# Designing a minibinder against a Beijerinckia cyclic nucleotide-binding protein

Target, a cyclic nucleotide-binding protein from Beijerinckia (possibly one domain of it): MGLDETIDDLSLNPAFAGFDRAALRKLAQCAEARLFLPREILFRQGDPSHGSFLITTGSLQLSRGVGDAAMHAHVGRGTLVGTKALLMPIPRPVTATARETTSALFISRHVFQTILQNFPSGAAAMQEVLIQALRDMMQDFRMTTFRDAA

Starting binder, 68 residues: MKKKSSEEEVKERISKIKSIFFGEDEIIAYLARNPKNKDGYELLFNLILYIETGNWVPILRRLRRRRR

Modelled complex:
């Protein structure tokens, strides 16, 4: 997978919409390549997090819960998994399992924050995009919760 | 007032983002404590997926359509 294709994938993620191409290039260059075979677990729900994965080829199942509470979803190329983990040392909220041979770039929290120090306008844009997206989603979830509770 | 360094501005921006995530954590805790049915578990999972991937509710609807 080429560096320019990786930069393009990163640029399409809403969290990085305000990052210029130079910042995205540094992010892509400092990321660590990882390869996972089918059914290989990238991380388990509850594991400590140290960064995020950008899927470059293949696909993952993201899953959480047991029995009747079990839920899963599939994500593919261009998905950044663990966006919150780039900023906060949170426990993984889901288990990530490779559905097929999957390549990804691991972007550590340390690398991300080091790069961000040199791009304050990018940090400002990221803040605005993430706040608005989270507020919109939470408003939708709050309205849904009220309807169900009524 | 240009006293803020690039590093200080970024720290302030990150702090504000974390504040929003903290508010989301309260909603997650409420949903996790009070699942009324399968729709409640699905709502919790949608919120977690949104935060985890930066994608929101429509991607989960697409993923449900792709079930085996």
């Amino acid at each position: 997978m080429g560096l320019d294709e990786t930069i393009d994938d990163l640029s399409l993620n809403p969290a990085f919409a305000g990052f210029d191409r130079a910042a995205l290039r540094k992010l892509a260059q400092c990321a660590e390549a990882r390869l996972f075979l089918p059914r290989e677990i990238l991380f388990r729900q509850g594991d400590p997090s140290h960064g995020s994965f950008l899927i470059t080829t293949g696909s993952l199942q993201l899953s959480r819960g047991v029995g009747d509470a079990a839920m899963h979803a599939h994500v593919g190329r261009g998905t950044l998994v663990g966006t919150k983990a780039l900023l906060m040392p949170i426990p993984r909220p889901v288990t990530a399992t490779a559905r097929e041979t999957t390549s990804a770039l691991f972007i550590s929290r340390h690398v991300f924050q080091t790069i961000l120090q040199n791009f304050p306008s990018g940090a400002a844009a990221m803040q605005e995009v993430l706040i608005q997206a989270l507020r919109d989603m939470m408003q939708d979830f709050r309205m849904t919760t009220f309807r169900d509770a009524a | 007032m240009k006293k803020k360094s690039s590093e200080e501005e970024v720290k302030e921006r990150i702090s504000k983002i974390k504040s929003i995530f903290f508010g989301e954590d309260e909603i997650i805790a409420y949903l996790a404590r009070n699942p009324k049915n399968k729709d409640g578990y699905e709502l919790l999972f949608n919120l977690i997926l949104y935060i985890e991937t930066g994608n929101w509710v429509p991607i989960l609807r697409r993923l449900r359509r792709r079930r085996r």

The binder's helix 1 lies along a helical face of the target that includes L87, L116, P120, Q127 and L130. Its helix 2 meets target strand residues such as L62 and M71, the turn around G82, and M137 and F141.

Every structure and outcome here is computed, and none is measured. Each design makes replacements in the incumbent, the best binder so far, and is compared with it.

## Around the target's G82 and K84

How do F21->D and L31->F change affinity for the target?

Prediction: They probably lower it. Binder F21 rests against target K84 and M88, while L31 has no lasting contact. The new complex cannot be modelled reliably. Aspartate might pair with the lysine, but it gives up a broad nonpolar surface, a plausible cost that cannot be separated from the effect of F31.

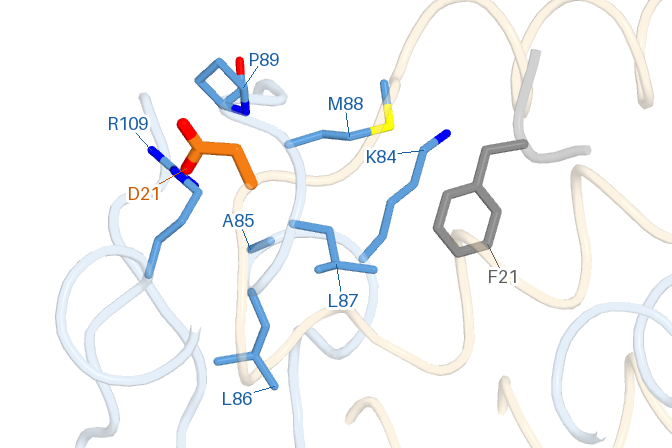
F21->D, overlaid on the earlier pose near target K84, L87 and M88, with the old side chain gray, the new one orange and target residues blue. Throughout, dashed lines are the polar contacts of just the one model drawn; the description keeps to bonds found in a majority of the models.

Would F21->L with I51->V help or hurt the interaction?

Prediction: Hurt. Binder F21 covers target K84 and M88, and I51 grazes target T83 and K84. Both replacements stay hydrophobic but shrink, and the binder's placement becomes uncertain. This patch may need bulk as well as nonpolar character.

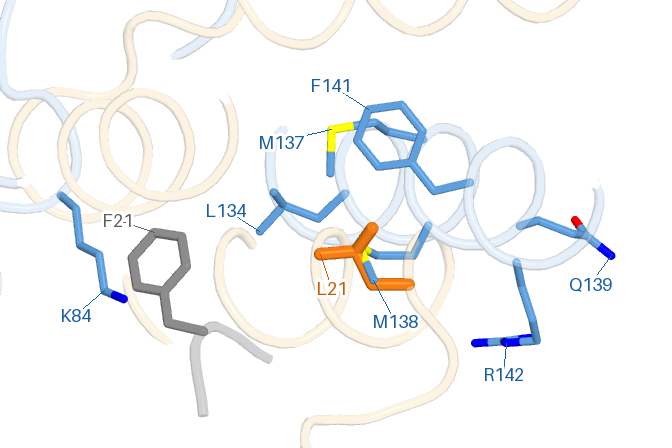
F21->L, overlaid on the earlier pose, with target K84, L134, M137 and F141.

Should I expect E52->F and L63->F to boost binding?

Prediction: No, expect a decline. Binder E52 sits against target V81, G82, P93 and V94, with backbone hydrogen bonds to G82 and T83 and a side-chain bond to the G82 backbone. Binder L63 makes no regular contact. No dependable pose emerges, perhaps because phenylalanine cannot supply that side-chain bond.

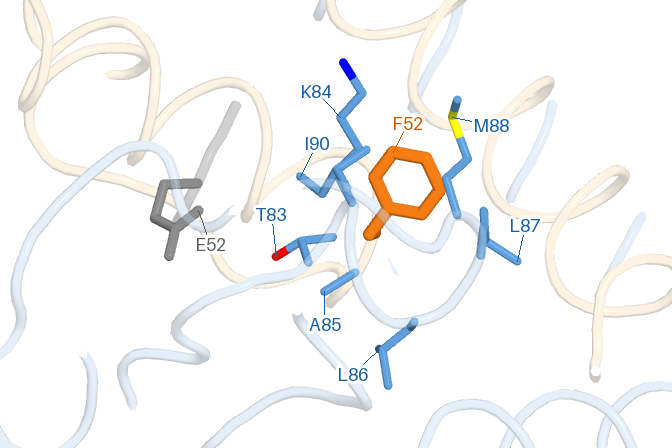
E52->F, overlaid on the earlier pose beside target T83, K84 and L87.

## Helix 1 and the target's helical face

How does R13->H change affinity for the target?

Prediction: It probably raises it. Binder R13 lies against target A123, A124 and Q127 and hydrogen-bonds to Q127. Histidine keeps the alanine contacts and the hydrogen bond, though it no longer packs against Q127. A compact ring may suit this shallow surface better than a long, flexible, charged chain. This design becomes the incumbent, carrying H13 forward.

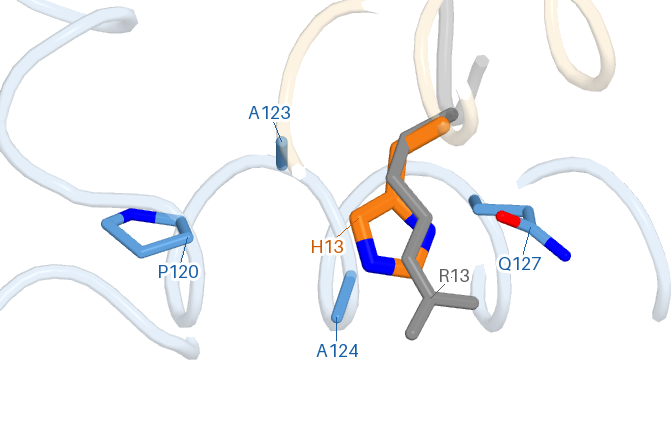
R13->H beside target P120, A123, A124 and Q127.

Would F21->V with E52->D help or hurt?

Prediction: Hurt, and badly. In the incumbent, F21 reaches target K84, L87, M88 and L130, and E52 bonds to the target's G82 turn. The new design has no trustworthy placement. Valine covers less than phenylalanine, and aspartate keeps the charge but is one carbon shorter, so either could fall short of its partners.

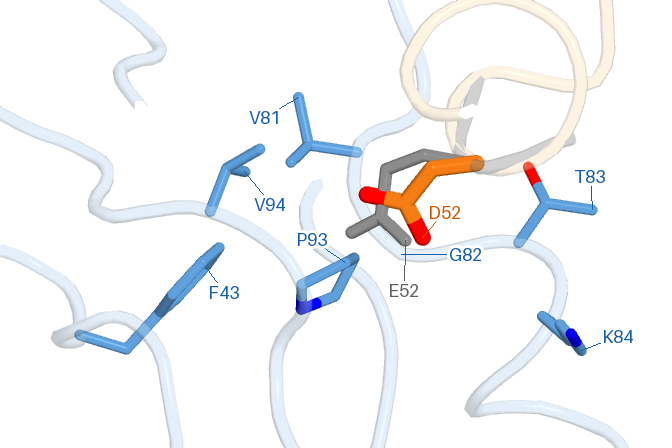
E52->D among target V81, G82, T83, P93 and V94.

Should I expect V10->L and L60->R to boost binding?

Prediction: No, expect a steep decline. Binder V10 nestles among target L116, Q117, P120 and A123, and L60 leans on target D140. Arginine could in principle pair with that aspartate, but the model settles on no clear arrangement. Leucine may be too large for the space around position 10.

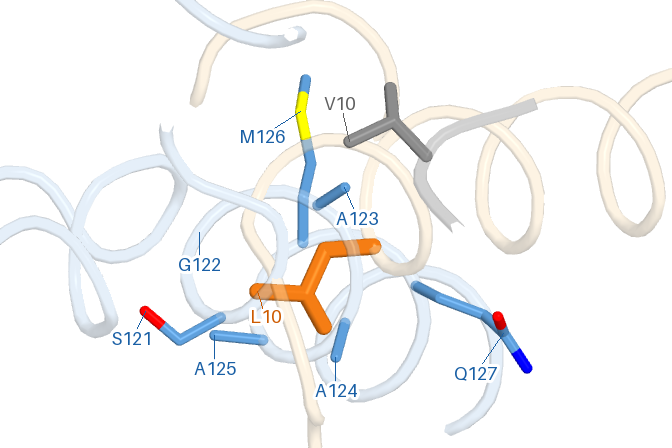
V10->L, overlaid on the earlier pose near target A123, A124, M126 and Q127.

How do V10->L and Y41->P change affinity?

Prediction: They probably lower it sharply. Binder V10 again leaves its place by target L116 and P120, and Y41, which touches target A69, loses its ring. The resulting pose is unreliable. Two large losses now share leucine at position 10, which casts suspicion on it, but proline could also distort helix 2.

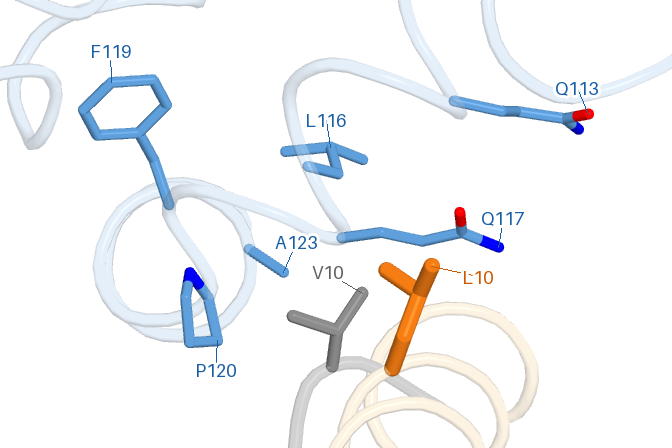
V10->L among target L116, Q117, P120 and A123.

Would I20->F with K36->S help or hurt?

Prediction: Hurt considerably. Binder I20 meets target L130, I131 and L134, whereas K36 only brushes target D148. The new contacts cannot be read with confidence. A rigid ring may fit poorly among those aliphatic side chains, and serine removes a positive charge near an acid.

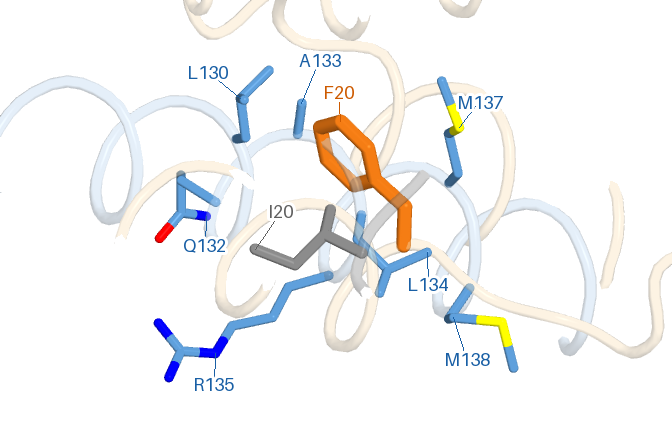
I20->F, overlaid on the earlier pose near target L130, L134 and M137.

## The loops and the flanking helices

Should I expect K36->Y and L49->H to boost binding?

Prediction: No, a large drop is likely. Binder K36 is at the fringe, by target D148, while L49 packs against target L62. The binder no longer has a well-defined position. Putting polar histidine into a leucine-to-leucine contact is a plausible cause, though the tyrosine may contribute.

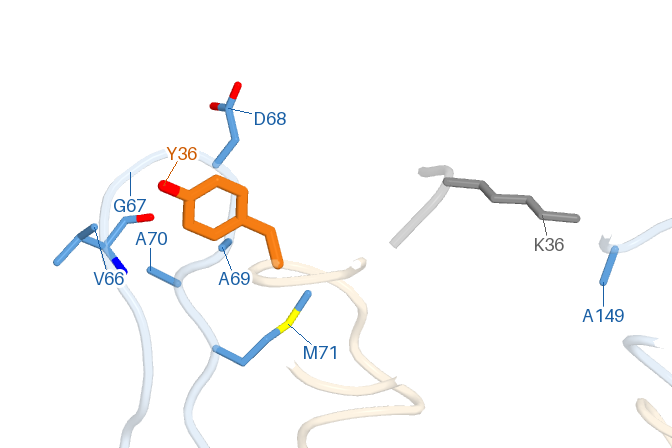
K36->Y, overlaid on the earlier pose near target D68, A69 and M71.

How do H13->N and K16->R change affinity?

Prediction: They probably reduce it greatly. Binder H13 covers target A123 and A124 and bonds to Q127, which binder K16 also touches. The replacements look mild, yet no convincing complex forms in the model. Asparagine can hydrogen-bond but may cover the alanines less well than histidine or arginine, and the bulkier tip of R16 may crowd target Q127.

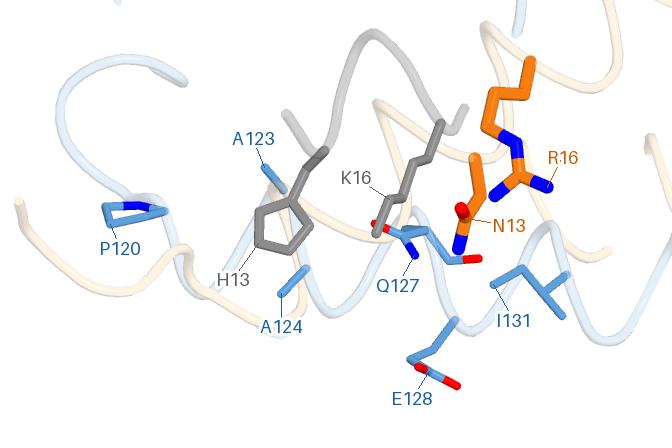
H13->N and K16->R, overlaid on the earlier pose by target A123, A124 and Q127.

Would K36->I with W56->Y help or hurt?

Prediction: Hurt, by a wide margin. These binder loop residues only skim the target, K36 at D148 and W56 at D136, and such light contacts do not explain why the pose becomes uncertain. All three designs that replace K36 fare much worse, but each carries a second replacement.

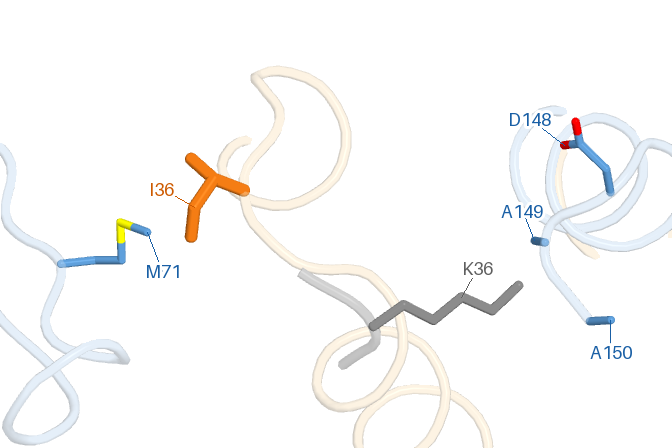
K36->I, overlaid on the earlier pose near target M71, D148 and A149.

Should I expect F45->L and L49->W to boost binding?

Prediction: No, expect a major decline. Binder F45 spreads across target S63, R64, M71, H72 and A73, and L49 adjoins target L62. With the large ring moved one helical turn along, the placement is doubtful. Leucine may underfill the first site while tryptophan overfills the second.

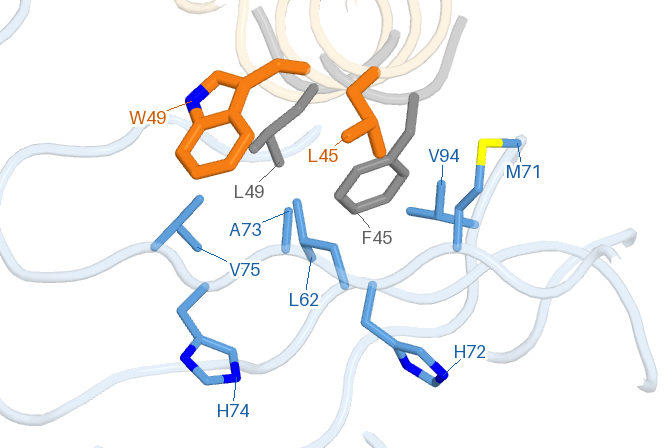
F45->L and L49->W against target L62, M71, H72 and A73.

How do N34->K and R68->D change affinity?

Prediction: They probably raise it. Neither binder position holds a steady contact before or after. Elsewhere, binder I14 gains packing against target L87, while binder E24 and I51 lose target M137 and binder Y30 loses target F141. These shifts do not explain the gain, which may come indirectly from the binder's charge distribution or fold. K34 and D68 both join H13 in the new incumbent.

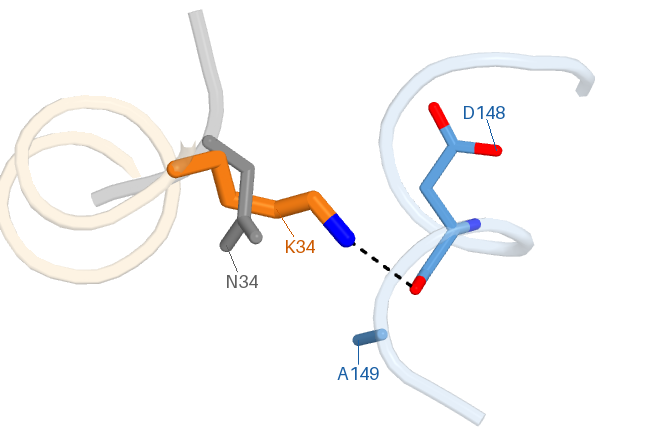
N34->K with target D148 and A149.

## Helix 2 and the surrounding contacts

Would K18->R with F45->H help or hurt?

Prediction: Hurt severely. Binder K18 lies against target M88, and F45 covers the strand surface from target S63 to A73. The model cannot place this design securely. Histidine keeps a ring but is smaller and more polar. Together with the leucine design, this suggests that position 45 needs a large hydrophobic face, though neither design tests it alone.

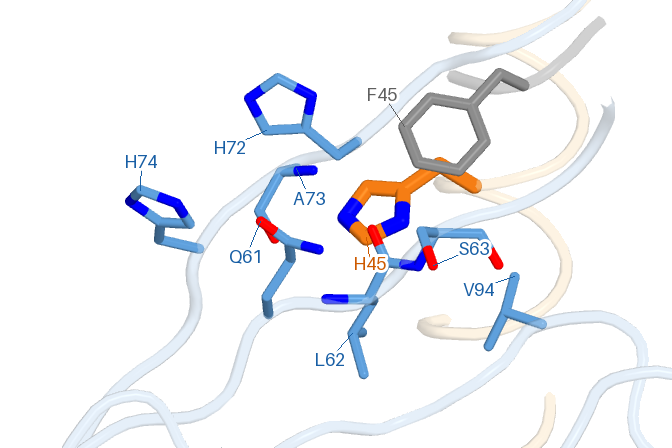
F45->H, overlaid on the earlier pose near target L62, S63, H72 and A73.

Should I expect L49->K and R64->D to boost binding?

Prediction: No, expect a sharp fall. Binder L49 contacts target L62, while the binder's R64 has no persistent partner. No credible pose results. Burying lysine against leucine would be costly, and histidine, tryptophan and lysine at position 49 all appear in poorer designs, consistent with a preference for a medium-sized aliphatic residue. The charge reversal at position 64 may also matter.

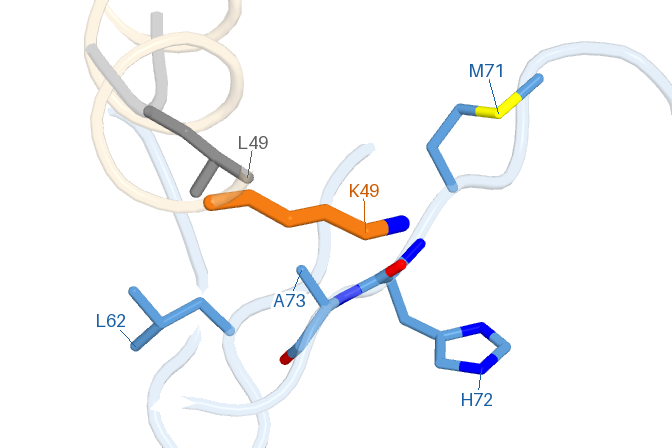
L49->K, overlaid on the earlier pose near target L62, M71 and A73.

How do I17->V and E42->Q change affinity?

Prediction: They probably lower it substantially. Binder I17 fits among target L87, M126, Q127 and L130, and E42 rests on target M71. Removing just one carbon and one charge leaves the binding arrangement unresolved. A gap in the hydrophobic cluster is a reasonable explanation, but the lost charge cannot be excluded.

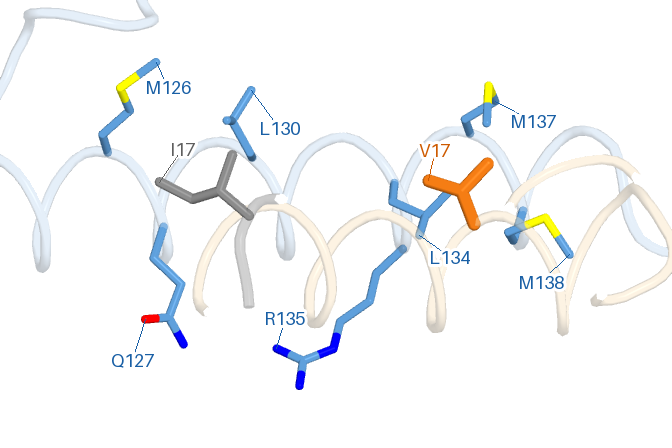
I17->V, overlaid on the earlier pose near target M126, Q127, L130 and L134.

Would E52->K help or hurt?

Prediction: Hurt, strongly. Binder E52 packs against target V81, G82 and P93 and hydrogen-bonds with G82 and T83. This replacement alone is enough to make the pose unreliable. Glutamate can accept a hydrogen bond from a backbone NH, which lysine's side chain cannot. Taken with the phenylalanine and aspartate designs, the result suggests that this turn needs an acceptor with glutamate's reach.

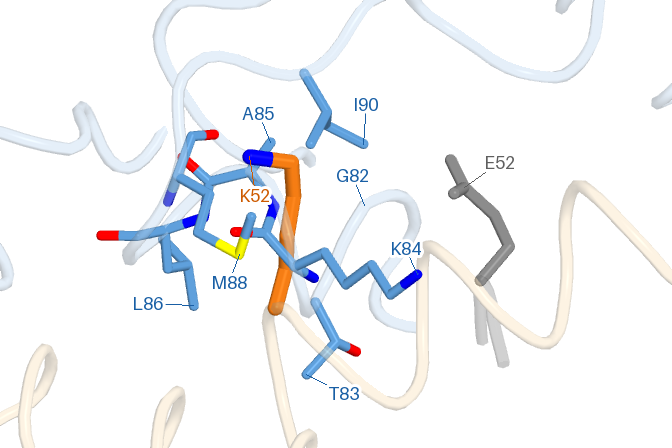
E52->K, overlaid on the earlier pose beside target G82, T83 and K84.

Should I expect E9->K and L60->R to boost binding?

Prediction: No, expect essentially no change. Binder position 9 touches target P120 as either glutamate or lysine, presumably through the carbon stem they share. Binder L60 only grazes target D140 in this incumbent, and arginine makes no stable contact. Tolerance of R60 here points further toward V10->L as the source of their earlier joint loss, although the background differs. The incumbent stays.

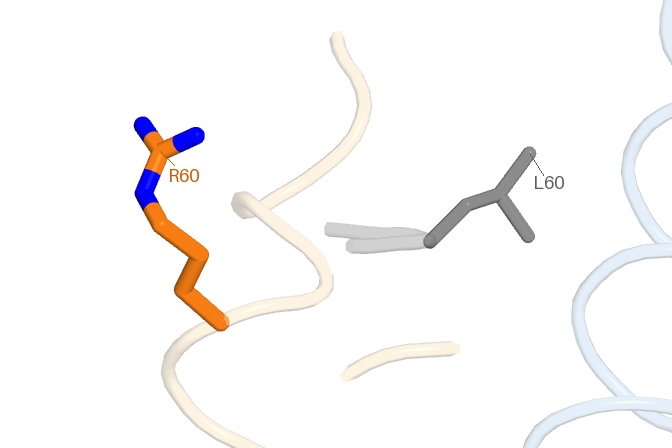
L60->R, with the old binder overlaid on the new pose and no target residue near enough to draw.

How do I51->Q and G54->A change affinity?

Prediction: They probably raise it. Binder I51 only brushes target T83 and K84, whereas Q51 packs against K84. Binder G54 lightly touches target P14 and T83, and A54 lightly touches target T83, V129, L130 and A133. Binder E52 loses its packing against target V81. Glutamine may suit the lysine's polar surroundings, and alanine may fill a small gap or stiffen the loop, but their contributions cannot be separated. Both are kept.

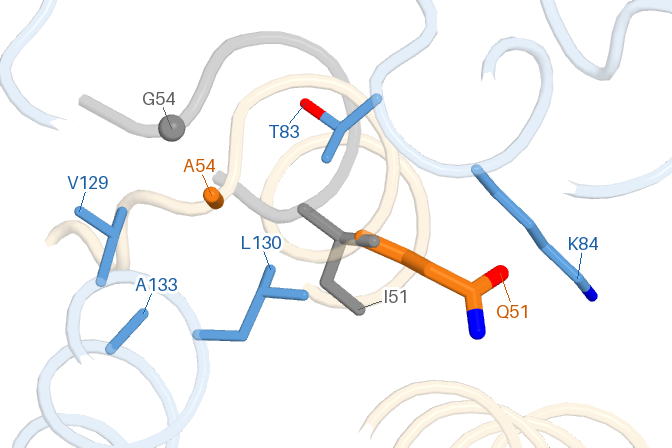
I51->Q and G54->A with target T83, K84, V129, L130 and A133.

## What this target wants

That last design is the best overall. It carries R13->H, N34->K, I51->Q, G54->A and R68->D, has a confidently modelled interface, and is predicted to bind far better than the starting binder.

Its sequence: MKKKSSEEEVKEHISKIKSIFFGEDEIIAYLARKPKNKDGYELLFNLILYQETANWVPILRRLRRRRD

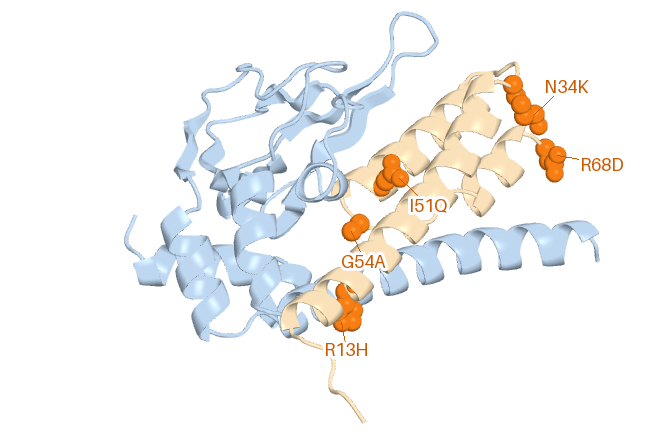
The whole final complex, with the target pale blue, the binder pale orange and the side chains that differ from the start as orange spheres.

On binder helix 1, the predictions favor closely fitted hydrophobic residues: small V10 by target L116 and P120, I17 by target L87 and M126, and aromatic F21 by target K84 and L130. Binder H13 covers the target's alanines while bonding to Q127, and binder D25 forms a salt bridge with target K84.

On helix 2, they favor aromatic F45 across the target's strands, aliphatic L49 against target L62, and glutamate at position 52 for the G82 turn, with Q51 and A54 nearby. In the final model, binder L47 and Y50 also pack against target M137, binder W56 and L60 engage target D140, and binder R64 pairs with target D148, although the designs do not establish how much these contacts add.

The predictions argue against reversing the charge at binder position 52. Less firmly, because the replacements come in pairs, they argue against enlarging V10 or I20, shrinking I17, F21, F45 or E52, placing polar or bulky residues at position 49, and replacing K36. Across this site they favor a close match of size and shape, since even chemically conservative replacements often accompany large predicted losses.